Q: A tryptophan sits in a loop of this target, a Cro/Cl family transcriptional regulator. How does the starting antibody Fv meet it and the surface nearby?

Target: MDLRTYLDAERGRLVKLAAAIGAHASDLSAWANKKRPVPIPFGWPIERETDGQVRRVDLFSADVIPDIWPELAQRKETA

Starting Fv: VH: QVQLQQSGPDVVRPGVSVKISCKGSGYTFTRYLMHWVKQSHAKSLEWIGVIRPRDGETKYNQKFKGKAAITVDKSSSTAYLELARLTSEDSAIYYCASINLKDFEVYWGQGTSVTVSS VL: DIVLTQSPATLSVTPGDSVSLSCRASQTIGMYLHWYQQKSHESPRLLIKYARMRASGIPSRFSGSGSGTDFTLSINSVETEDFGMYFCQQSQNRPWTFGAGTKLELK

Predicted structure:
């Protein structure tokens, strides 16, 4: 799911996730609102700390994934 | 220890080509992107381009298309920058930099001086 | 191309001073801004990545702040080993671009 949807699903997720990944809550909010791009180092921590609900493929475009995480670029599209 | 060892300085005449090497050791060569950077006077840095060593895919700064060619030899963990038809404007220090985008880990070569003189 | 404008061009300081170096981007680059130090006759050294994160082995007196278009490198209590050039670099868009640098020198 996208990051904004995850954060809105339960009260307090913004502050909790920000602390867990070592980010400022204001930055996480800006990433979720697509005001600023998610920095690459937060990609895996967000996926990990959301238990896979927000995936790196939900945070970054397909054209940069092969350069950052080549293992994800081999993934087939599933319907 | 991670090390990027570049080839030694070149003094060349205008119009010839030069090929600079950058050999990586102490890390998994194919997990990093290899970048090349020109420093034409003590302070000015310009990004030339990047190669993905796994498959040889390159991206270039438009300014250097037709001037620079980046290649890689995976078996020797070595990247190359070739500069064509040299002029005095190409006199600079050229750096290789190996960058892991996942964590933004950056390792720099020691630089290679290219001097174009008549 | 994204232009990075660094100011001031030169800072003359005494060891123990605290300083701030500015980098402004011509368009938003999020947090995709990195800071390097370059001493005379040396390769650049990564100090700060993604605007605010210290690179491995970098002393805590170095810190970065900002996002979007306005970024700051702060050095708390400058040491003699800190004199040299400081460059910002963006990785949001190709081509990657650098600022012209700020020279930090002994007063």
């Amino acid at each position: 799911m996208d990051l904004r949807t995850y954060l809105d699903a339960e009260r307090g997720r913004l502050v909790k996730l920000a602390a867990a990944i070592g980010a400022h809550a204001s930055d996480l909010s800006a990433w979720a609102n697509k005001k600023r791009p998610v920095p690459i180092p937060f990609g895996w921590p967000i996926e990990r700390e959301t238990d896979g609900q927000v995936r790196r493929v939900d945070l970054f475009s397909a054209d940069v994934i092969p350069d950052i995480w080549p293992e994800l670029a081999q993934r087939k599209e599933t319907a | 220890q991670v090390q990027l060892q570049q080839s030694g300085p070149d003094v060349v005449r205008p119009g010839v080509s030069v090929k600079i090497s950058c050999k990586g050791s102490g890390y998994t060569f194919t997990r990093y992107l290899m970048h090349w950077v020109k420093q034409s006077h003590a302070k000015s840095l310009e990004w030339i381009g990047v190669i993905r060593p796994r498959d040889g895919e390159t991206k270039y700064n438009q300014k250097f298309k037709g001037k620079a060619a980046i290649t890689v030899d995976k078996s020797s963990s070595t990247a190359y920058l070739e500069l064509a038809r040299l002029t005095s404007e190409d006199s600079a220090i050229y750096y290789c930099a190996s960058i892991n985008l996942k964590d933004f880990e950056v390792y720099w070569g020691q630089g290679t001086s290219v001097t174009v003189s008549s | 191309d994204i232009v990075l404008t660094q100011s001031p061009a030169t800072l003359s300081v005494t060891p123990g001073d605290s300083v701030s170096l500015s980098c402004r981007a011509s368009q938003t680059i999020g947090m995709y801004l990195h800071w390097y130090q370059q001493k005379s006759h040396e390769s650049p050294r990564l100090l700060i990545k993604y605007a605010r994160m210290r690179a491995s082995g970098i002393p805590s007196r170095f810190s970065g702040s900002g996002s979007g278009t306005d970024f700051t490198l702060s050095i708390n209590s400058v040491e003699t080993e800190d004199f040299g050039m400081y460059f910002c670099q963006q990785s949001q868009n190709r081509p990657w671009t650098f600022g012209a640098g700020t020279k930090l020198e002994l007063k």

A: With each chain numbered sequentially, that is target W69, and VH K102 rests against it. VH L101 touches target D67 and I68. D67 also meets VH L33, forms a salt bridge with VH R52 and lies near the like-charged VH E57. VL M31, Y32, Y50 and M53 cover the target stretch from P37 to F42. All structures and outcomes here come from computation, not measurement.

Q: Is the VL R52->G mutant predicted to bind the target more strongly?

A: Yes, it is predicted to bind far more strongly. The arginine hydrogen-bonds to target H24 and pairs with target D27, while glycine makes no lasting contact. The pose shifts: VH R52 gains target P66, VL M31 gains target P41, and VL Y32 lets go of target P37 and V38. The arginine may hold the Fv in a poorer orientation. This mutant becomes the parent sequence, the best so far and the base for further edits.

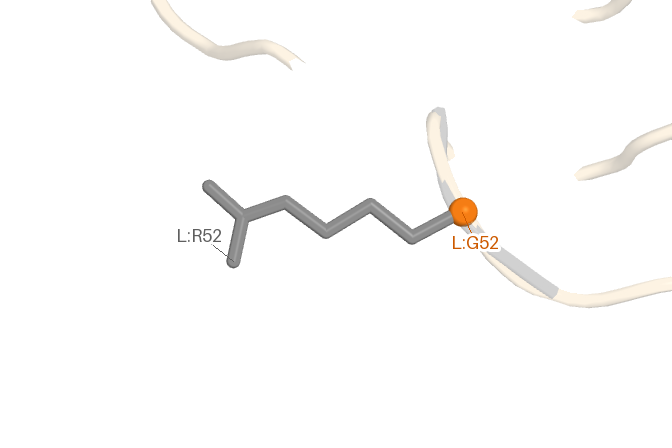
VL R52->G, with the old binder laid onto the new pose; close-ups show the old side chain in gray, the new in orange and target residues in blue, though none is near enough here. These views use one predicted model apiece and draw its polar contacts as dashes; some don't hold up in repeat predictions, and the text doesn't count them.

Q: Suppose I introduce VL Y50->Q and VL R94->P. What happens to binding?

A: Predicted binding drops sharply. In the parent sequence, the tyrosine lies against target P41 and the arginine forms a salt bridge with target D67. The mutant cannot be placed reliably. Losing the ring, the charge or both could be responsible.

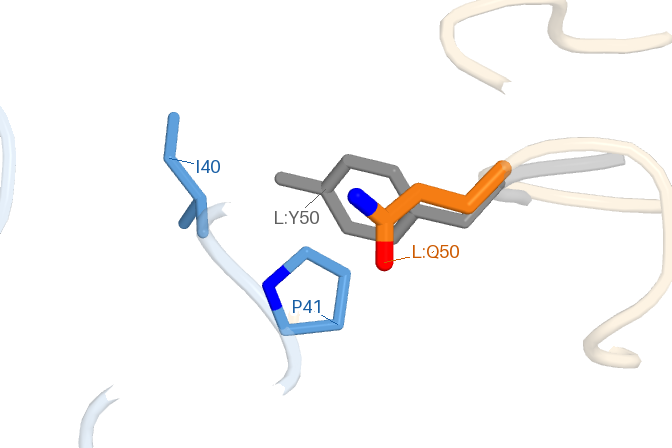
VL Y50->Q beside target I40 and P41, with the mutant laid onto the pose of the parent sequence.

Q: I need a binder at least as good as the parent sequence. Does VL Y32->N clear that bar?

A: No, its predicted binding falls far short. Tyrosine presses against target I40 and hydrogen-bonds to its backbone, whereas asparagine, probably too short, keeps no stable contact. VL Y50 picks up I40, but VL M31 loses target P41.

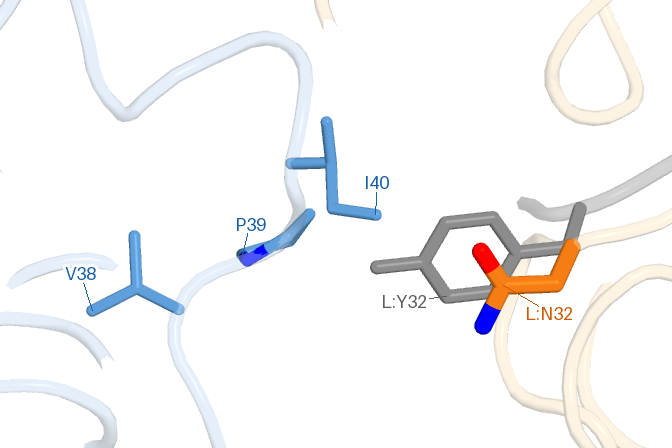
VL Y32->N with target V38, P39 and I40.

Q: Does the VL M31->H mutant hold on to the target more tightly?

A: Seemingly not; its modelled grip loosens greatly. Methionine lies across target P39 and P41, and with histidine no trustworthy pose emerges. A flexible, nonpolar chain plausibly fits these prolines better than a rigid, polar ring.

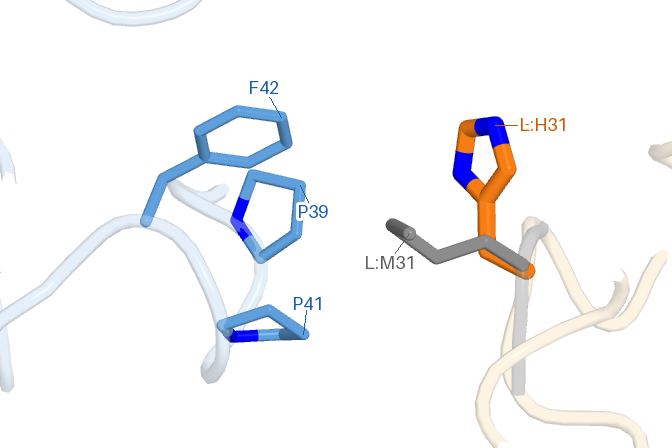
VL M31->H with target P39, P41 and F42.

Q: Is a mutant with VH R54->M and VL Y50->L predicted to bind more strongly?

A: No, it is predicted to bind more weakly. VH position 54 trades a hydrogen bond to the backbone of target P70 for packing against target Q74. The leucine only grazes target P41, which the tyrosine covers, and VL M53 loses P41 too. Either edit could account for the decline.

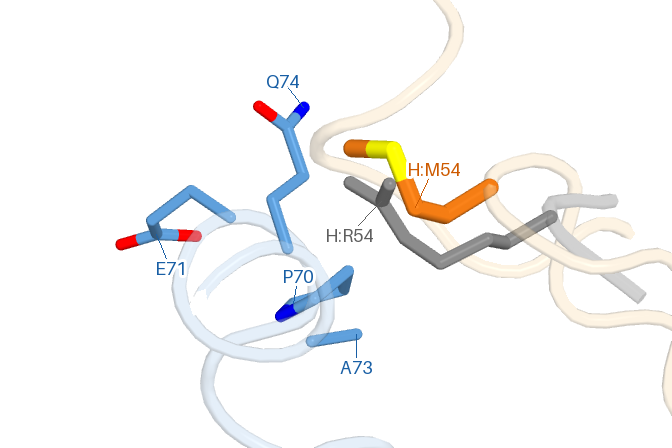
VH R54->M with target P70, E71, A73 and Q74.

Q: What happens to binding if I introduce VH N100->R?

A: Predicted binding increases, and this becomes the parent sequence. Neither side chain at this CDR-H3 position touches the target consistently, so the contacts leave the gain unexplained.

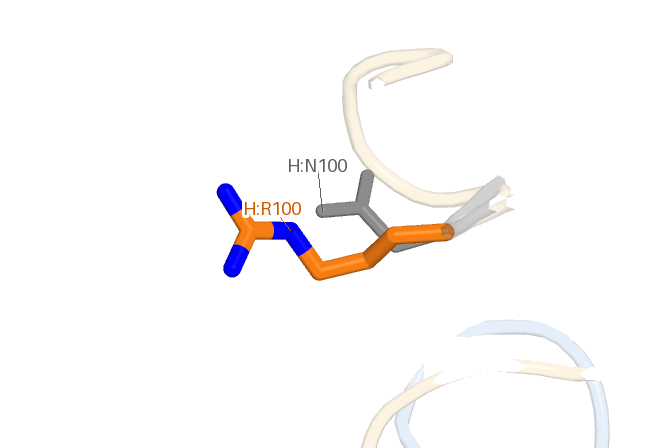
VH N100->R, with no target residue close enough to draw.

Q: Does VL Y32->R at least match the parent sequence?

A: No, it falls far short in the prediction. The tyrosine's packing and backbone hydrogen bond at target I40 give way to a complex with no dependable pose. Arginine can donate hydrogen bonds, but apparently cannot stand in for the neutral aromatic ring.

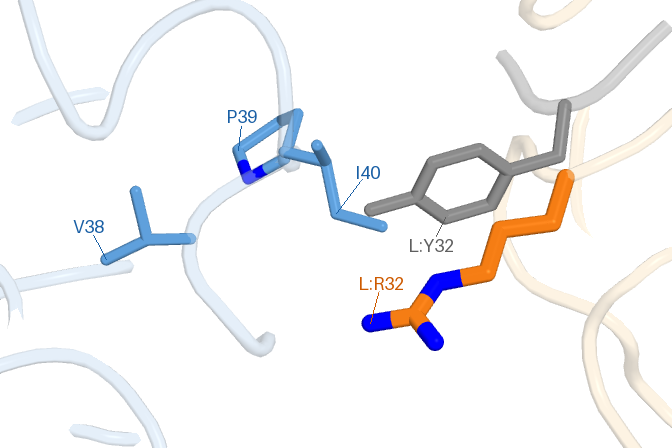
VL Y32->R beside target V38, P39 and I40.

Q: Does VL Y50->N give a tighter hold?

A: Seemingly not; the computed grip loosens. In the current parent sequence, tyrosine touches target I40 and P41. Asparagine keeps only P41, and VL M53 loses its own contact with that proline. The smaller, polar side chain probably covers this nonpolar patch less well.

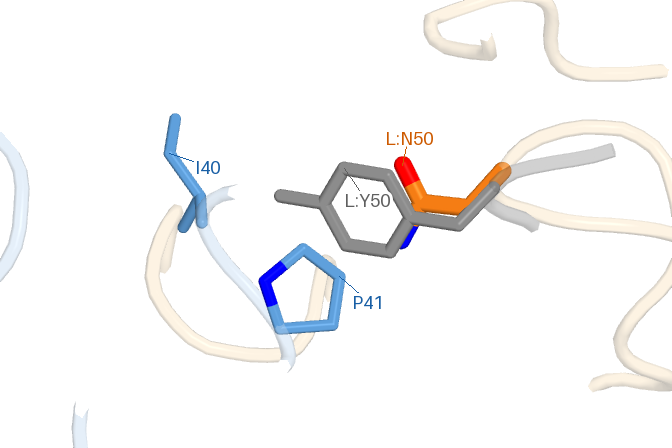
VL Y50->N with target I40 and P41.

Q: Is the VL Y32->M mutant expected to bind more strongly?

A: No, it is expected to bind far more weakly. Methionine still sits against target I40, but the hydrogen bond to its backbone is gone. This suggests that nonpolar contact alone is not enough here.

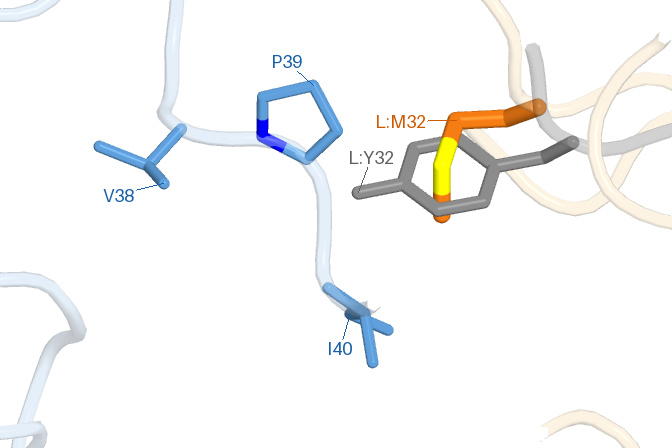
VL Y32->M next to target V38, P39 and I40.

Q: Suppose I combine VL M31->E with VL Y32->L. What happens?

A: Predicted binding decreases steeply, and the mutant has no reliable pose. Glutamate puts a charge where methionine meets target P39 and P41, and leucine cannot make tyrosine's hydrogen bond to target I40. Both are plausible costs, though their shares cannot be separated.

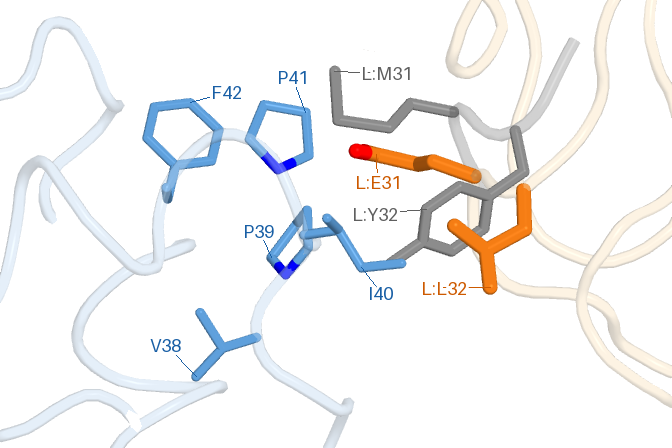
VL M31->E and VL Y32->L along target V38 to F42.

Q: Does a mutant with VH V106->A and VL G52->Y clear the bar set by the parent sequence?

A: Yes, it is predicted to surpass it, and both edits carry forward. The new tyrosine brushes target G22 and F42, where glycine offers nothing. VH position 106 has no lasting target contact before or after. Such light contact hardly explains the gain, and neither edit can be credited alone.

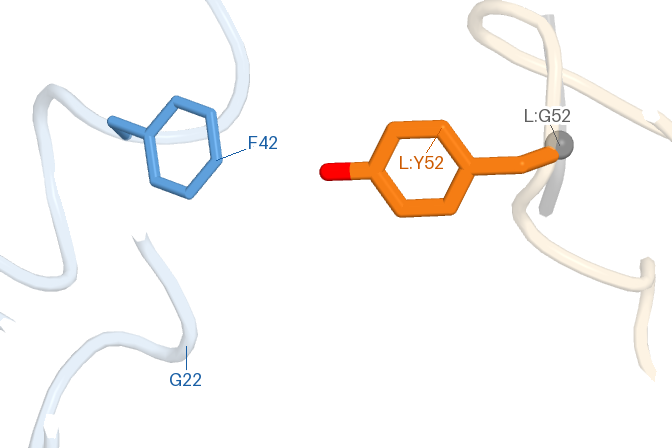
VL G52->Y with target G22 and F42.

Q: Does the VH K102->E mutant hold on more tightly?

A: Seemingly not; its predicted grip stays similar, so the parent sequence keeps lysine. Glutamate retains the packing against target W69 and adds a hydrogen bond to it, but sits near the negative charge of target E71. The two effects may cancel.

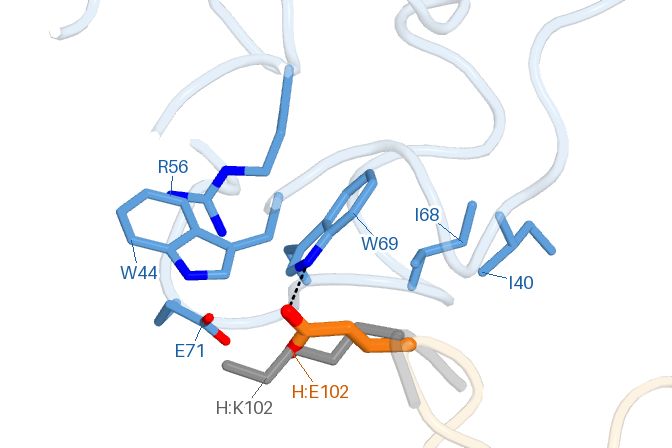
VH K102->E among target I40, W44, R56, I68, W69 and E71.

Q: Is VL R54->L predicted to strengthen binding?

A: No, predicted binding is comparable, and the edit is not kept. Neither residue engages the target steadily, which fits the lack of change.

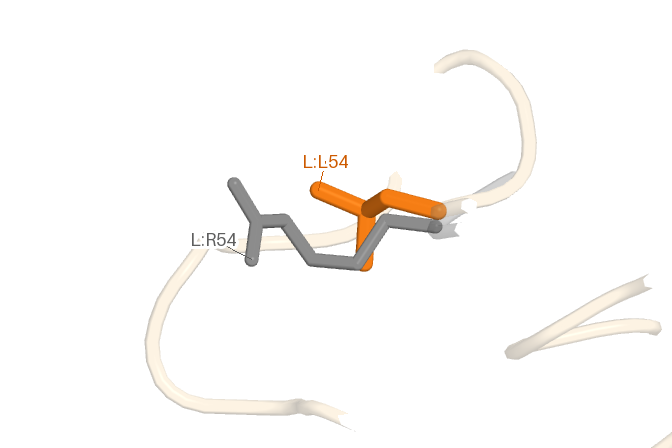
VL R54->L, with no target residue near enough to show.

Q: What happens to binding with VH E57->K?

A: Computed binding stays put, as does the parent sequence. The edit removes a negative charge near target D67, but lysine forms no lasting contact in its place. The apparent repulsion probably costs little.

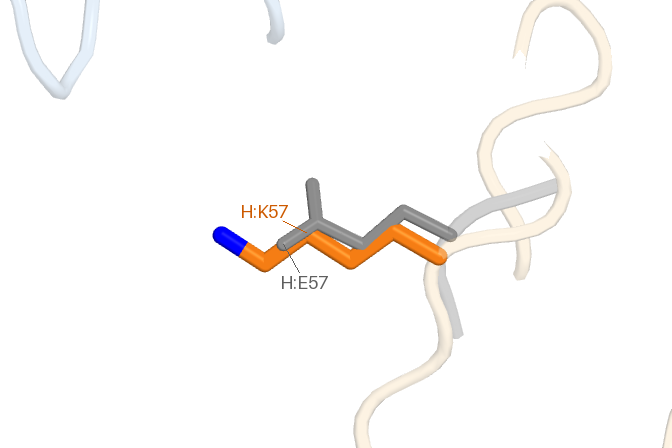
VH E57->K, with no target residue close enough to draw.

Q: Is the VH D103->T mutant at least as good as the parent sequence?

A: No, it is predicted to fall far short, with no credible pose. The aspartate has no stable target contact, so the contacts do not explain the loss. It may help shape CDR-H3, which carries VH L101 and K102, but that is conjecture.

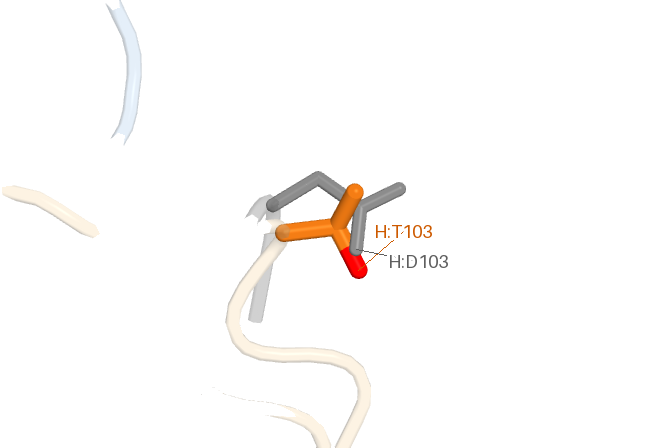
VH D103->T, with no target residue near enough to appear.

Q: Which design comes out best overall?

A: The one with VH N100->R, VH V106->A and VL R52->Y, the last reached through glycine. It is predicted to bind far better than the start, and its interface is modelled with confidence.

Final Fv: VH: QVQLQQSGPDVVRPGVSVKISCKGSGYTFTRYLMHWVKQSHAKSLEWIGVIRPRDGETKYNQKFKGKAAITVDKSSSTAYLELARLTSEDSAIYYCASIRLKDFEAYWGQGTSVTVSS VL: DIVLTQSPATLSVTPGDSVSLSCRASQTIGMYLHWYQQKSHESPRLLIKYAYMRASGIPSRFSGSGSGTDFTLSINSVETEDFGMYFCQQSQNRPWTFGAGTKLELK

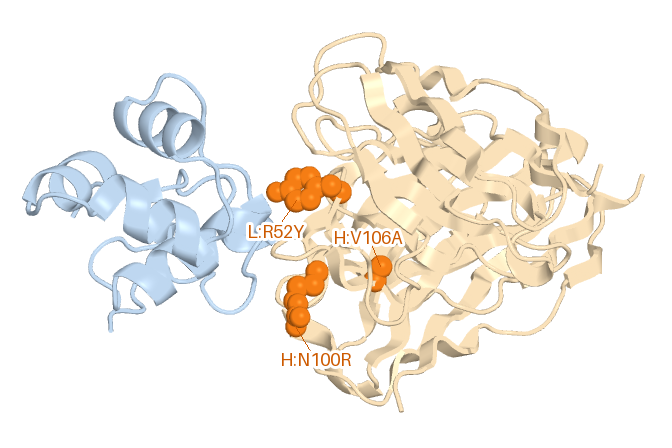
The whole final complex, with the target in pale blue, the Fv in pale orange and the side chains that differ from the start as orange spheres.

Q: What does this target want from a binder?

A: The predictions favor nonpolar and aromatic cover over target P39 to F42: methionines at VL 31 and 53, tyrosine at VL 50, and especially tyrosine at VL 32, which both packs against target I40 and hydrogen-bonds to its backbone. Across target P66 to P70, the favored design pairs VH R52 with D67, sets VH L33 and L101 beside it, rests VH K102 on W69 and reaches the P70 backbone with VH R54, though most of these are not tested singly. Charge reversal is tolerated at VH 57 and 102.

The predictions argue against arginine at VL 52 despite its salt bridge, against histidine at VL 31, and against replacing the tyrosines at VL 32 or 50. They also favor arginine at VH 100 and aspartate at VH 103, even though neither holds the target directly.